Q: How does a binder cover a patch of greasy side chains while also satisfying the charged and polar groups around it? That is the problem posed by this site on an ABM domain-containing protein from Bacillales.

The target sequence is: MSQFSLFGKFTVEEENRDLLADILLEAAESMKEQEACEVYIVSVSESEADAVYVYETWRDEEAHQASLSLEVTQKLISRAKPIITGMERIQSLKTLGGKGV

The starting 88-residue minibinder is: SSEALKQSVEFATDVLEDVKGYLKDGNLKRARGMAKFGIYMISGFIAHFENEQAKSEEEPSEEDKKKYLYLKKQLKILKKILEEVEKQ

Predicted structure:
């Protein structure tokens, strides 16, 4: 069974990186209630003080698109949008399987 | 839902204003990054609306049609801006 995955990063001012990470971790927590979401991981790199990375795996692309319209997601976007300066290196992936999935 | 579509319209308006502000300030890096963020999100909002309509036997309301067309217009504008910014 193949799934739909995304990998990308959001950019911020350095002083806002931890705040954005916290907001995205709230998003990750809310995804525990979303059966169609298998993986939602928030990461930072010591070499990039202005970025927060997200890796997501969904049942399919349609489930991910629907998640963007959820009330909880919309509220999180509203809080994050003022501090986000951009988004880069977005990859859509067909997940073939692996440990943890 | 109609509320999610309304919020999507507000998001699209805010993103375009930010992109225009960055362009006015000469900040091409942030204009590019914000345009990419907007294109990613708005494309998702549009796809979800279209997916739901494909399953529905009912036409969307006139209000929802206007919001959908507005989103498509904002997406087109953002893509044009990104193309211009990425020319050297």
């Amino acid at each position: 069974m193949s799934q739909f995955s995304l990998f990308g990063k959001f950019t911020v001012e350095e002083e806002n990186r931890d705040l954005l990470a916290d907001i995205l971790l709230e998003a990750a927590e809310s995804m525990k209630e979303q059966e169609a979401c298998e993986v939602y991981i928030v990461s930072v790199s010591e070499s990039e003080a202005d970025a927060v990375y997200v890796y997501e795996t969904w049942r399919d692309e349609e489930a991910h698109q629907a998640s963007l319209s959820l009330e909880v997601t919309q509220k999180l976007i509203s809080r994050a949008k003022p501090i986000i300066t951009g988004m880069e290196r977005i990859q859509s992936l067909k997940t073939l399987g692996g440990k943890g999935v | 839902s109609s509320e999610a579509l309304k919020q999507s319209v507000e998001f699209a308006t805010d993103v375009l204003e930010d992109v225009k502000g960055y362009l006015k300030d000469g900040n091409l890096k942030r204009a590019r990054g914000m345009a990419k963020f907007g294109i990613y999100m708005i494309s998702g909002f549009i796809a979800h609306f279209e997916n739901e309509q494909a399953k529905s036997e009912e036409e969307p309301s006139e209000e929802d049609k206007k919001k959908y067309l507005y989103l498509k217009k904002q997406l087109k504008i953002l893509k044009k801006i990104l193309e211009e910014v990425e020319k050297q």

A: Its first two helices face the site. All structures and binding effects here come from computation, not measurement. Each trial makes swaps in the template, meaning the best binder so far, and is compared with it.

Q: Do Ala4Arg, Tyr22Arg, Gly33Lys and Phe37Ile damage binding?

A: They do; predicted binding suffers badly, and no reliable pose emerges. In the template, Gly33 hydrogen-bonds backbone to backbone with target Met87, and Phe37 rests on target Phe10, Ile84 and Met87. Lysine may crowd that close approach, though no swap is isolated.

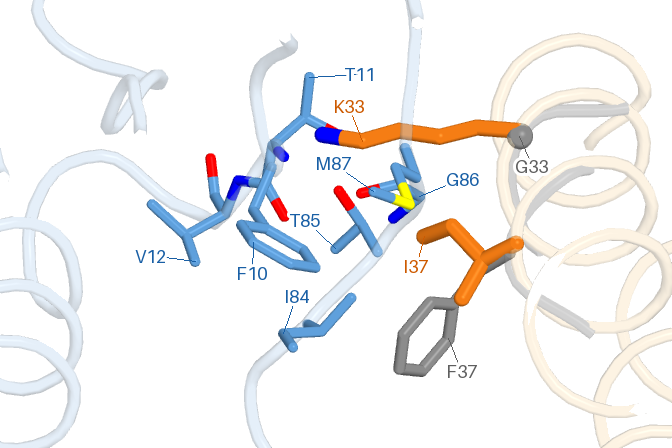
Phe37Ile and Gly33Lys overlaid on the template's pose near target Phe10 and Met87, with old side chains gray, new ones orange and target residues blue. The close-ups each come from a single predicted structure, whose polar contacts are dashed; the text counts only contacts that most of the models share.

Q: What do Val15Ala and Asp18Arg mean for target engagement?

A: Predicted engagement is weaker. Asp18 in helix 1 forms a salt bridge with target Lys81, whereas arginine hydrogen-bonds to the backbone of target Lys81 and Ile84. Binder Asp14 takes over the bridge, but perhaps cannot offset the added positive charge and the smaller Ala15.

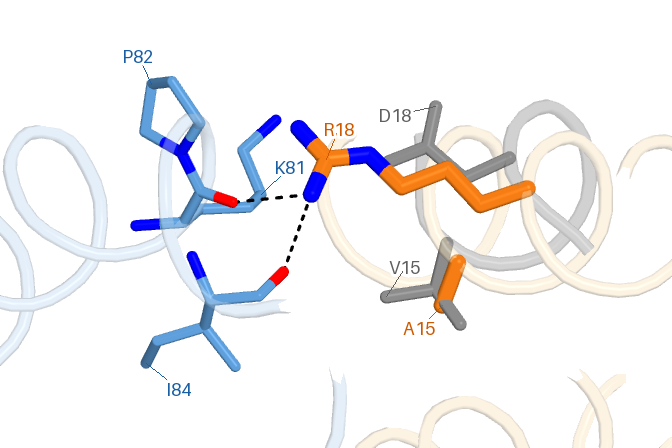
Asp18Arg and Val15Ala beside target Lys81, Pro82 and Ile84.

Q: Do Asp18Asn, Phe37Trp, Ala47Gly and Asn51Arg improve, impair or maintain binding?

A: They are expected to maintain it, so the template stays. Asn18 loses the bridge to target Lys81, but binder Asp14 supplies one and Trp37 also reaches that lysine. Gains and losses may cancel.

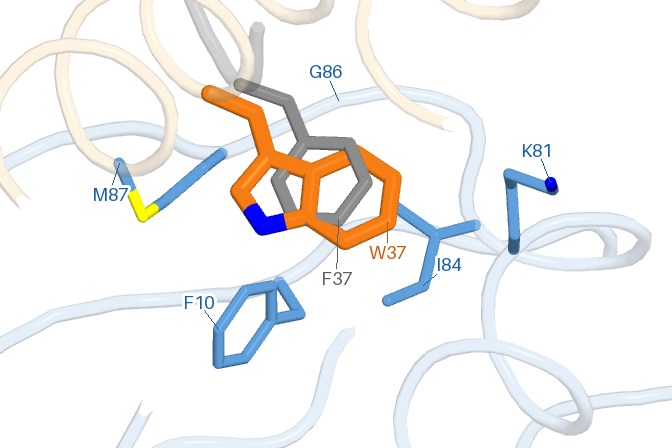
Phe37Trp among target Phe10, Lys81, Ile84 and Met87.

Q: Do Lys36Gln and Asn51Arg harm binding?

A: They don't; predicted binding improves, and both enter the template. Gln36 only grazes the target, while Arg51 keeps asparagine's contact with target Glu62 and hydrogen bond to Gln65. The contacts don't explain the gain.

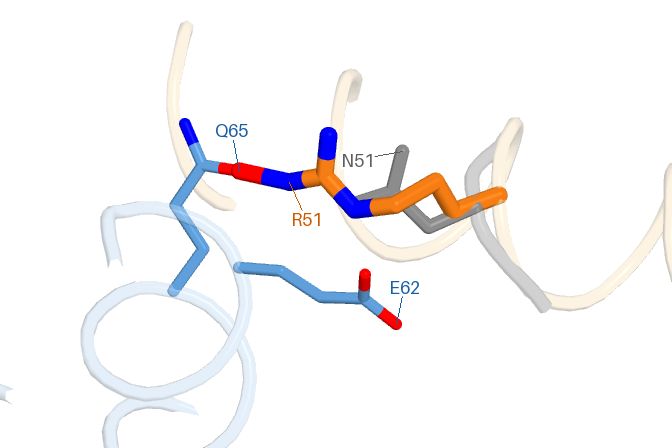
Asn51Arg beside target Glu62 and Gln65.

Q: What follows from Gln7Lys, Asp14Glu, Val15Ala and Met34Leu?

A: Much weaker engagement is predicted. Glu14 gains a salt bridge to target Lys81, but Ala15 hardly reaches that residue and Lys7 withdraws from target Gln74. Leu34 loses methionine's contacts with target Ile84 and Thr85. Lost packing seems to outweigh the new charge pair.

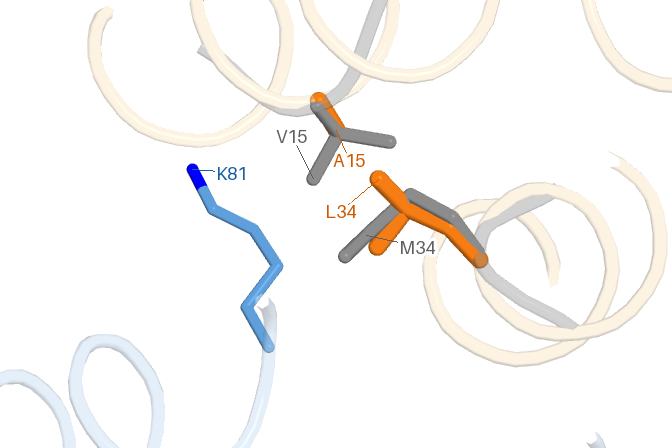
Met34Leu and Val15Ala at target Lys81, with the old binder overlaid on the new pose.

Q: Is binding better, worse or unchanged with Val15Ala and Met41Phe?

A: Worse, by prediction. Phe41 keeps target Leu68 and Ile77 and adds Met87, but binder Gly33 loses its backbone hydrogen bond and Ala15 only brushes target Lys81. The rigid ring may shift helix 2.

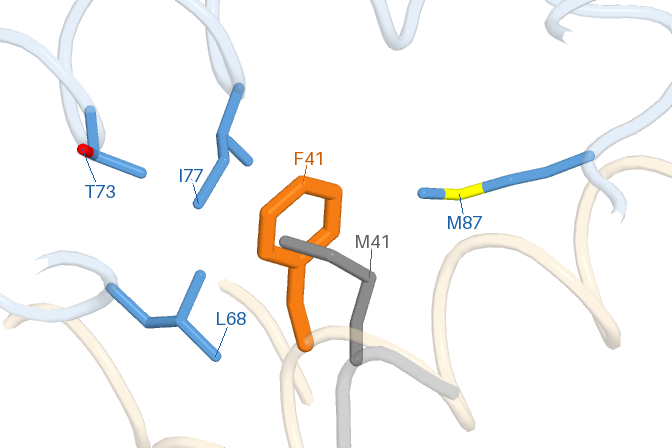
Met41Phe among target Leu68, Ile77 and Met87.

Q: Do Val15Met, Gly33Ala, Phe37Leu and Arg51Asn damage binding?

A: They don't; modelled binding improves. Ala33 trades the backbone hydrogen bond for packing against target Thr85. Leu37 leaves target Phe10 and Ile84 for Ile77, keeping Met87. Met15 and Asn51 retain their predecessors' contacts, while binder Ser8 and Phe11 now engage target Gln74. The helices may seat better, though no single swap earns the credit. All four join Gln36 in the template.

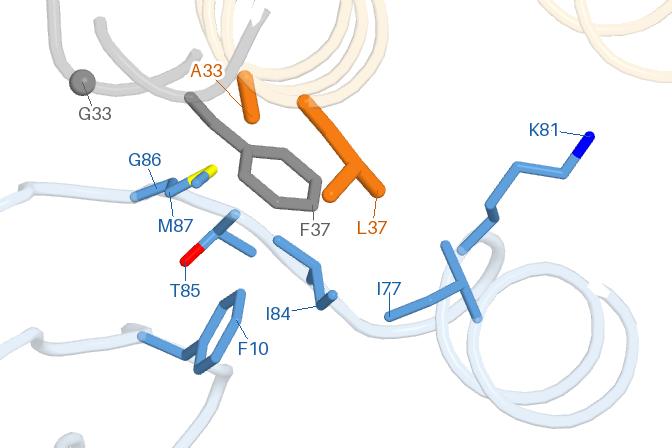
Phe37Leu and Gly33Ala near target Ile77, Thr85 and Met87.

Q: How do Gln7Thr, Arg30Met, Met34Trp and His48Trp affect engagement?

A: It is predicted to fall sharply, with no dependable pose. Methionine cannot replace Arg30's side-chain hydrogen bond to the backbone of target Pro82, and tryptophan may be too bulky where Met34 meets target Lys81 and Ile84.

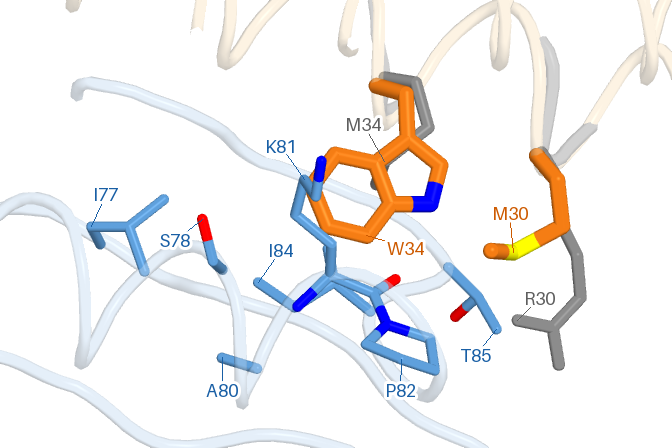
Met34Trp and Arg30Met overlaid on the template's pose near target Lys81, Pro82 and Ile84.

Q: Do Leu37Phe and Met41Phe help, hurt or make no difference?

A: They hurt predicted binding greatly. Phe37 adds target Lys81 and Ile84, and Phe41 exchanges target Gln74 for Met87, but helix 1 loses its contacts with target Glu71 and Gln74. Two central rings may prop that helix away.

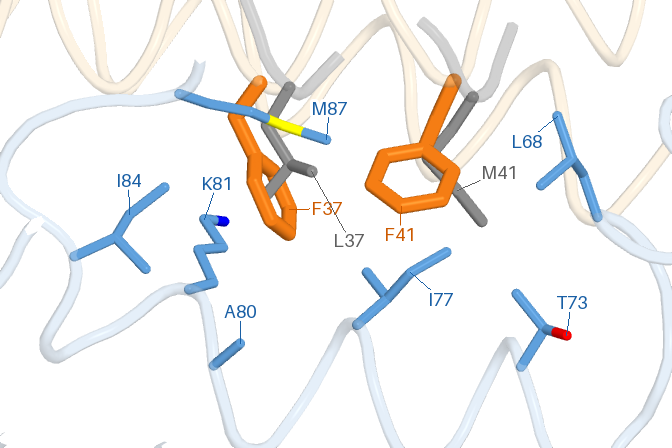
Leu37Phe and Met41Phe among target Leu68, Ile77, Ile84 and Met87.

Q: Is binding damaged by Asp14Glu, Arg30Gln, Leu37Phe and Tyr40Glu?

A: It is; computed binding suffers severely. Glu40 forms a salt bridge with target Arg89 but gives up tyrosine's hydrogen bond to target His64 and its packing there and against Leu68. A charge pair seems a poor substitute for that ring, although helix 1 also loses contacts.

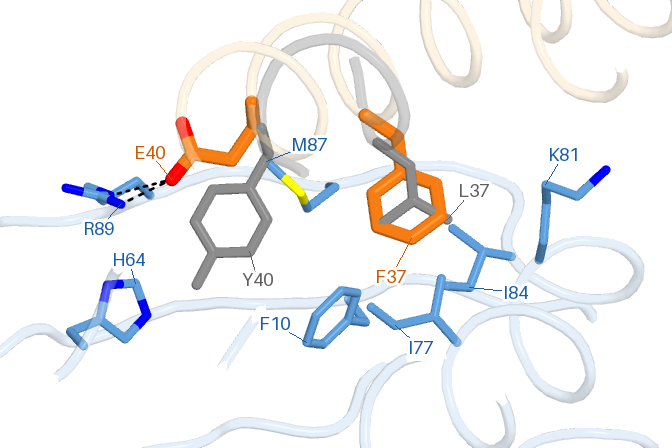
Tyr40Glu and Leu37Phe near target His64, Ile77, Met87 and Arg89.

Q: What is the consequence of Ala33Gly and Asn51Arg?

A: Far weaker engagement is expected. Gly33 merely skims target Thr85, and binder Leu37 loses target Met87, while Arg51 keeps asparagine's partners. Both residues belong to an earlier template, so context seems to matter: Leu37 may depend on alanine's methyl group a turn away.

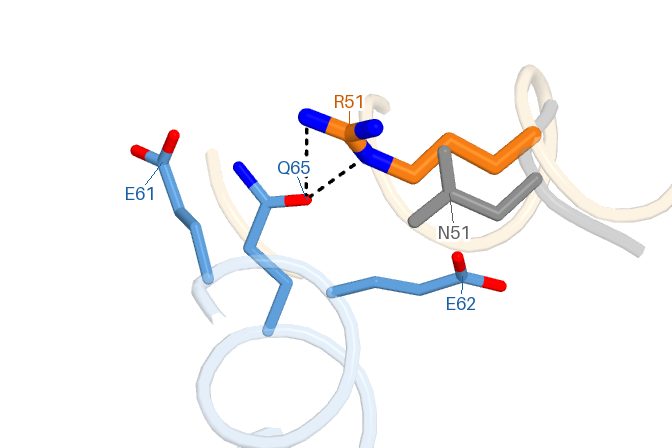
Asn51Arg beside target Glu61, Glu62 and Gln65.

Q: Do Lys29Glu, Arg30Tyr, Gly44Arg and Asn51Lys strengthen, weaken or preserve binding?

A: They weaken it greatly in the prediction, leaving the pose uncertain. Gly44 sits close to target Gln65 and Leu68, where arginine may not fit, and Glu29 could repel target Glu13.

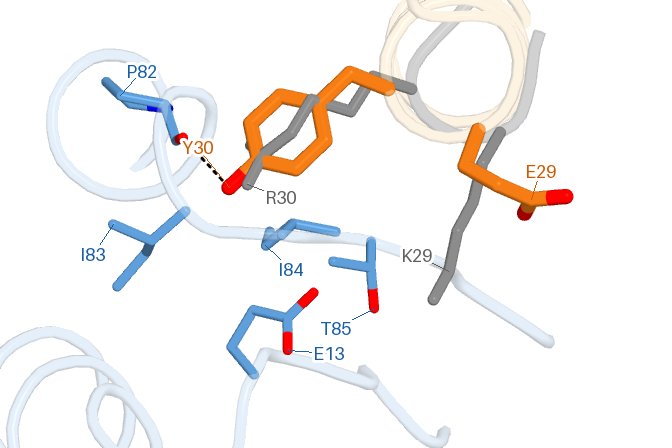
Arg30Tyr and Lys29Glu near target Glu13, Pro82 and Thr85.

Q: Do Met15Ala, Leu37Phe, Ile42Leu and Phe45Met harm binding?

A: They do; predicted binding drops steeply. Phe37 reaches more of the target, but Ala15 nearly loses target Lys81, and Met45 keeps target Gln74 while losing Leu68 and Ser69. Position 42 has no lasting contact either way. Thinner packing on both helices is a plausible cause.

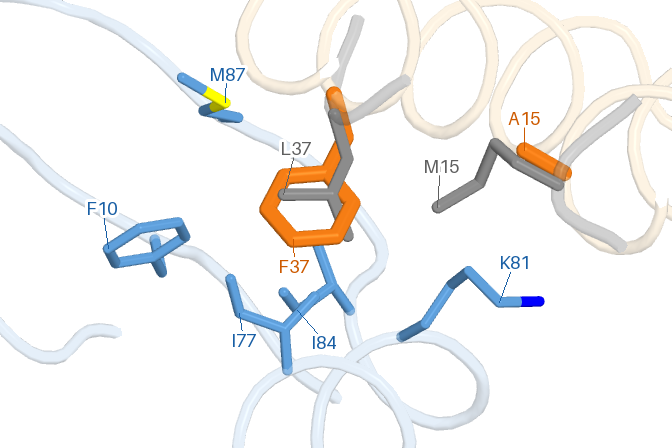
Leu37Phe and Met15Ala near target Phe10, Ile77, Lys81 and Met87.

Q: What happens to engagement with Phe11Val, Met34Lys, His48Asp and Lys55Ile?

A: It is computed to be far weaker, with no trustworthy pose. Ile55 cannot keep lysine's salt bridge to target Glu62, Lys34 would put like charge beside target Lys81, and Val11 may be too short to reach target Gln74 and Ile77.

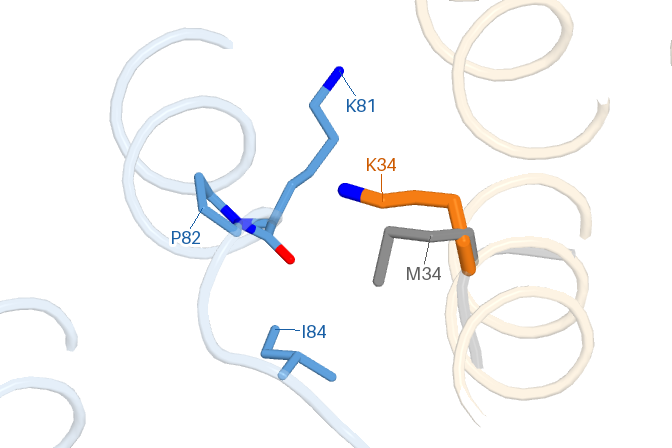
Met34Lys overlaid on the template's pose near target Lys81, Pro82 and Ile84.

Q: Do Arg30Lys, Met34Arg, Phe45Leu and Lys55Arg improve, impair or maintain binding?

A: They are predicted to impair it heavily. Lys30 and Arg55 preserve the old interactions. Arg34 hydrogen-bonds to the backbone of target Lys81 but may be repelled by its charge. Leu45 loses target Gln74, as do binder Ser8 and Phe11.

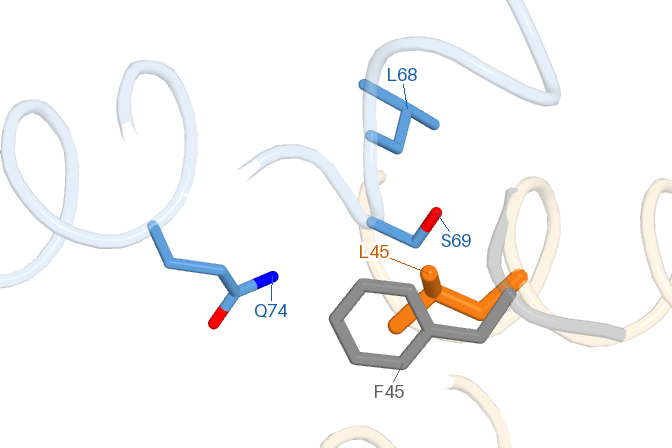
Phe45Leu beside target Leu68, Ser69 and Gln74.

Q: Do Arg30Lys and Leu37Phe damage binding?

A: They do; modelled binding suffers badly. Lys30 moves the hydrogen bond from the backbone of target Pro82 to that of Ile84. Phe37 gains target Lys81 and Ile84 but loses Met87, and helix 1 again sheds contacts. That recurring loss suggests the ring fits this template poorly, though it is never the only swap.

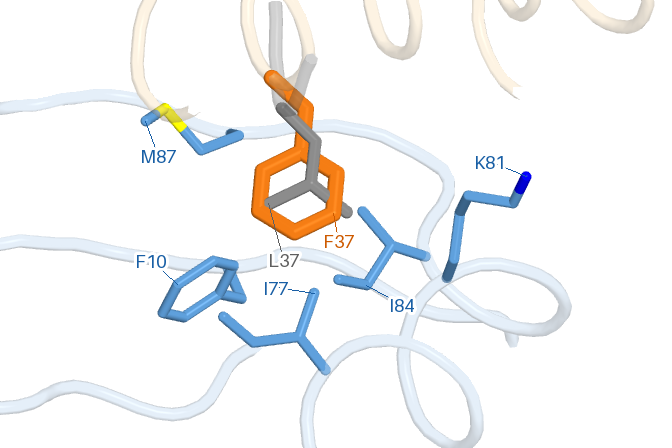
Leu37Phe among target Ile77, Lys81, Ile84 and Met87.

Q: How does engagement respond to Gln7Glu, Ser8Thr, Phe11Tyr and Gly44Ile?

A: It is expected to be much weaker. Glu7 leaves target Glu71, perhaps through repulsion, and Thr8 and Tyr11 lose target Gln74. Ile44 settles against target Gln65 and Leu68, but may displace binder Tyr40, which stops packing against target His64 and Leu68.

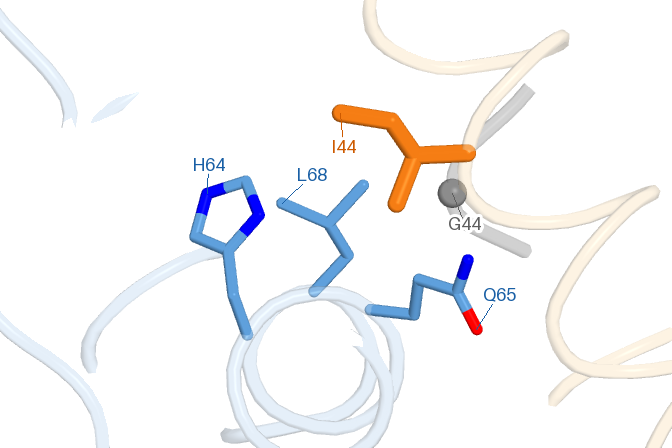
Gly44Ile beside target His64, Gln65 and Leu68.

Q: Does binding rise, fall or hold with Asp18Ala, Gln36Tyr, Leu37Ala and Ala47Leu?

A: Predicted binding falls a long way, and no pose is convincing. Ala18 cannot form a salt bridge with target Lys81, and Ala37 probably leaves a gap where leucine covers target Ile77 and Met87.

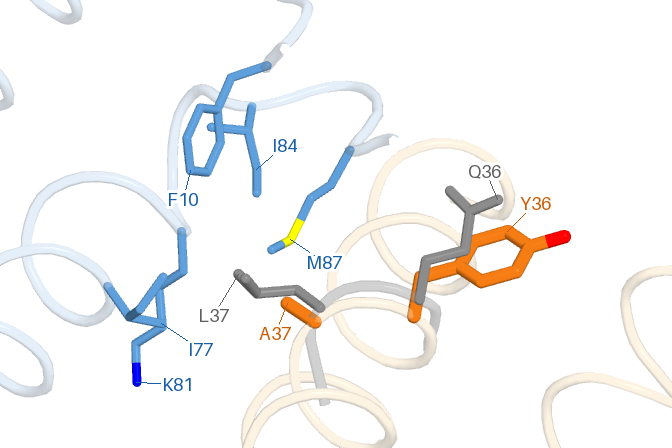
Leu37Ala and Gln36Tyr overlaid on the template's pose near target Ile77 and Met87.

Q: Do Met15Tyr and Ala33Ile hurt binding?

A: They do; the predicted loss is large. Tyr15 scarcely meets target Lys81. Ile33 still rests on target Thr85, but binder Arg30 changes backbone partners and Met34 loses target Ile84, suggesting that added bulk disturbs the fit.

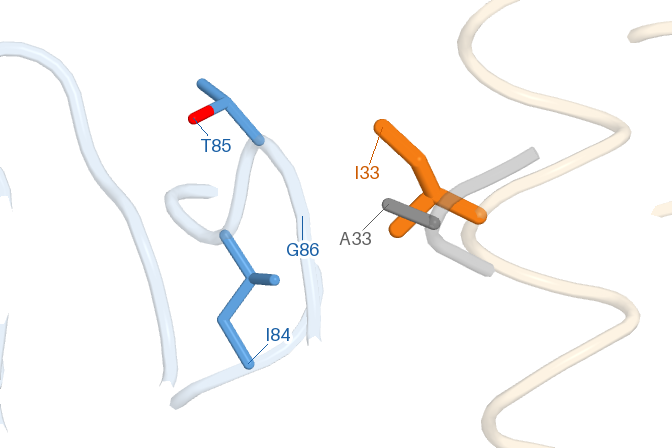
Ala33Ile beside target Ile84, Thr85 and Gly86.

Q: Which design comes out best overall?

A: The one carrying Val15Met, Gly33Ala, Lys36Gln and Phe37Leu, with position 51 back to asparagine. It is predicted to bind better than the start, with a confidently modelled interface.

Its sequence is: SSEALKQSVEFATDMLEDVKGYLKDGNLKRARAMAQLGIYMISGFIAHFENEQAKSEEEPSEEDKKKYLYLKKQLKILKKILEEVEKQ

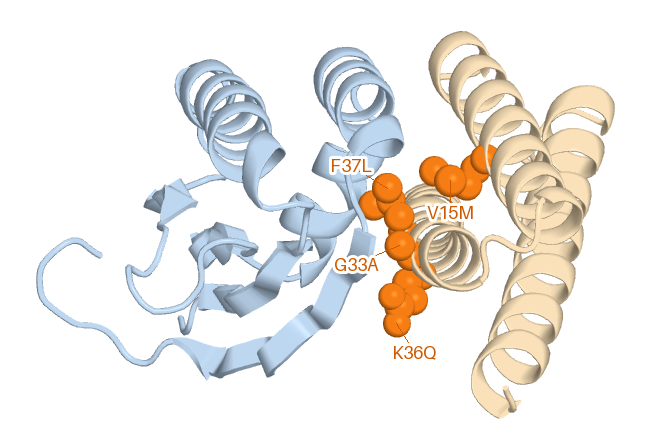
The final complex, with the target pale blue, the binder pale orange and side chains that differ from the start as orange spheres.

Q: So what does this target want from a binder?

A: The predictions favor a closely fitted hydrophobic face on helix 2: small Ala33 against target Thr85, medium-sized Leu37 over target Ile77 and Met87, flexible methionines at 34 and 41, and aromatic Tyr40 and Phe45 around target Leu68, with glycine at 44. On helix 1, they favor Ser8 and Phe11 at target Gln74, and Met15 and acidic Asp18 at target Lys81. At the rim, binder Arg30, Asn51 and Lys55 offer polar partners to the target's Pro82 backbone, Gln65 and Glu62, respectively.

Because the swaps come in groups, single-position lessons are inferences. Still, the predictions argue against bulk at 33 or 44, phenylalanine at 37 or 41 in this template, alanine at 15, and positive charge beside target Lys81. Extra contacts in the center tend not to pay when helix 1 loses its own.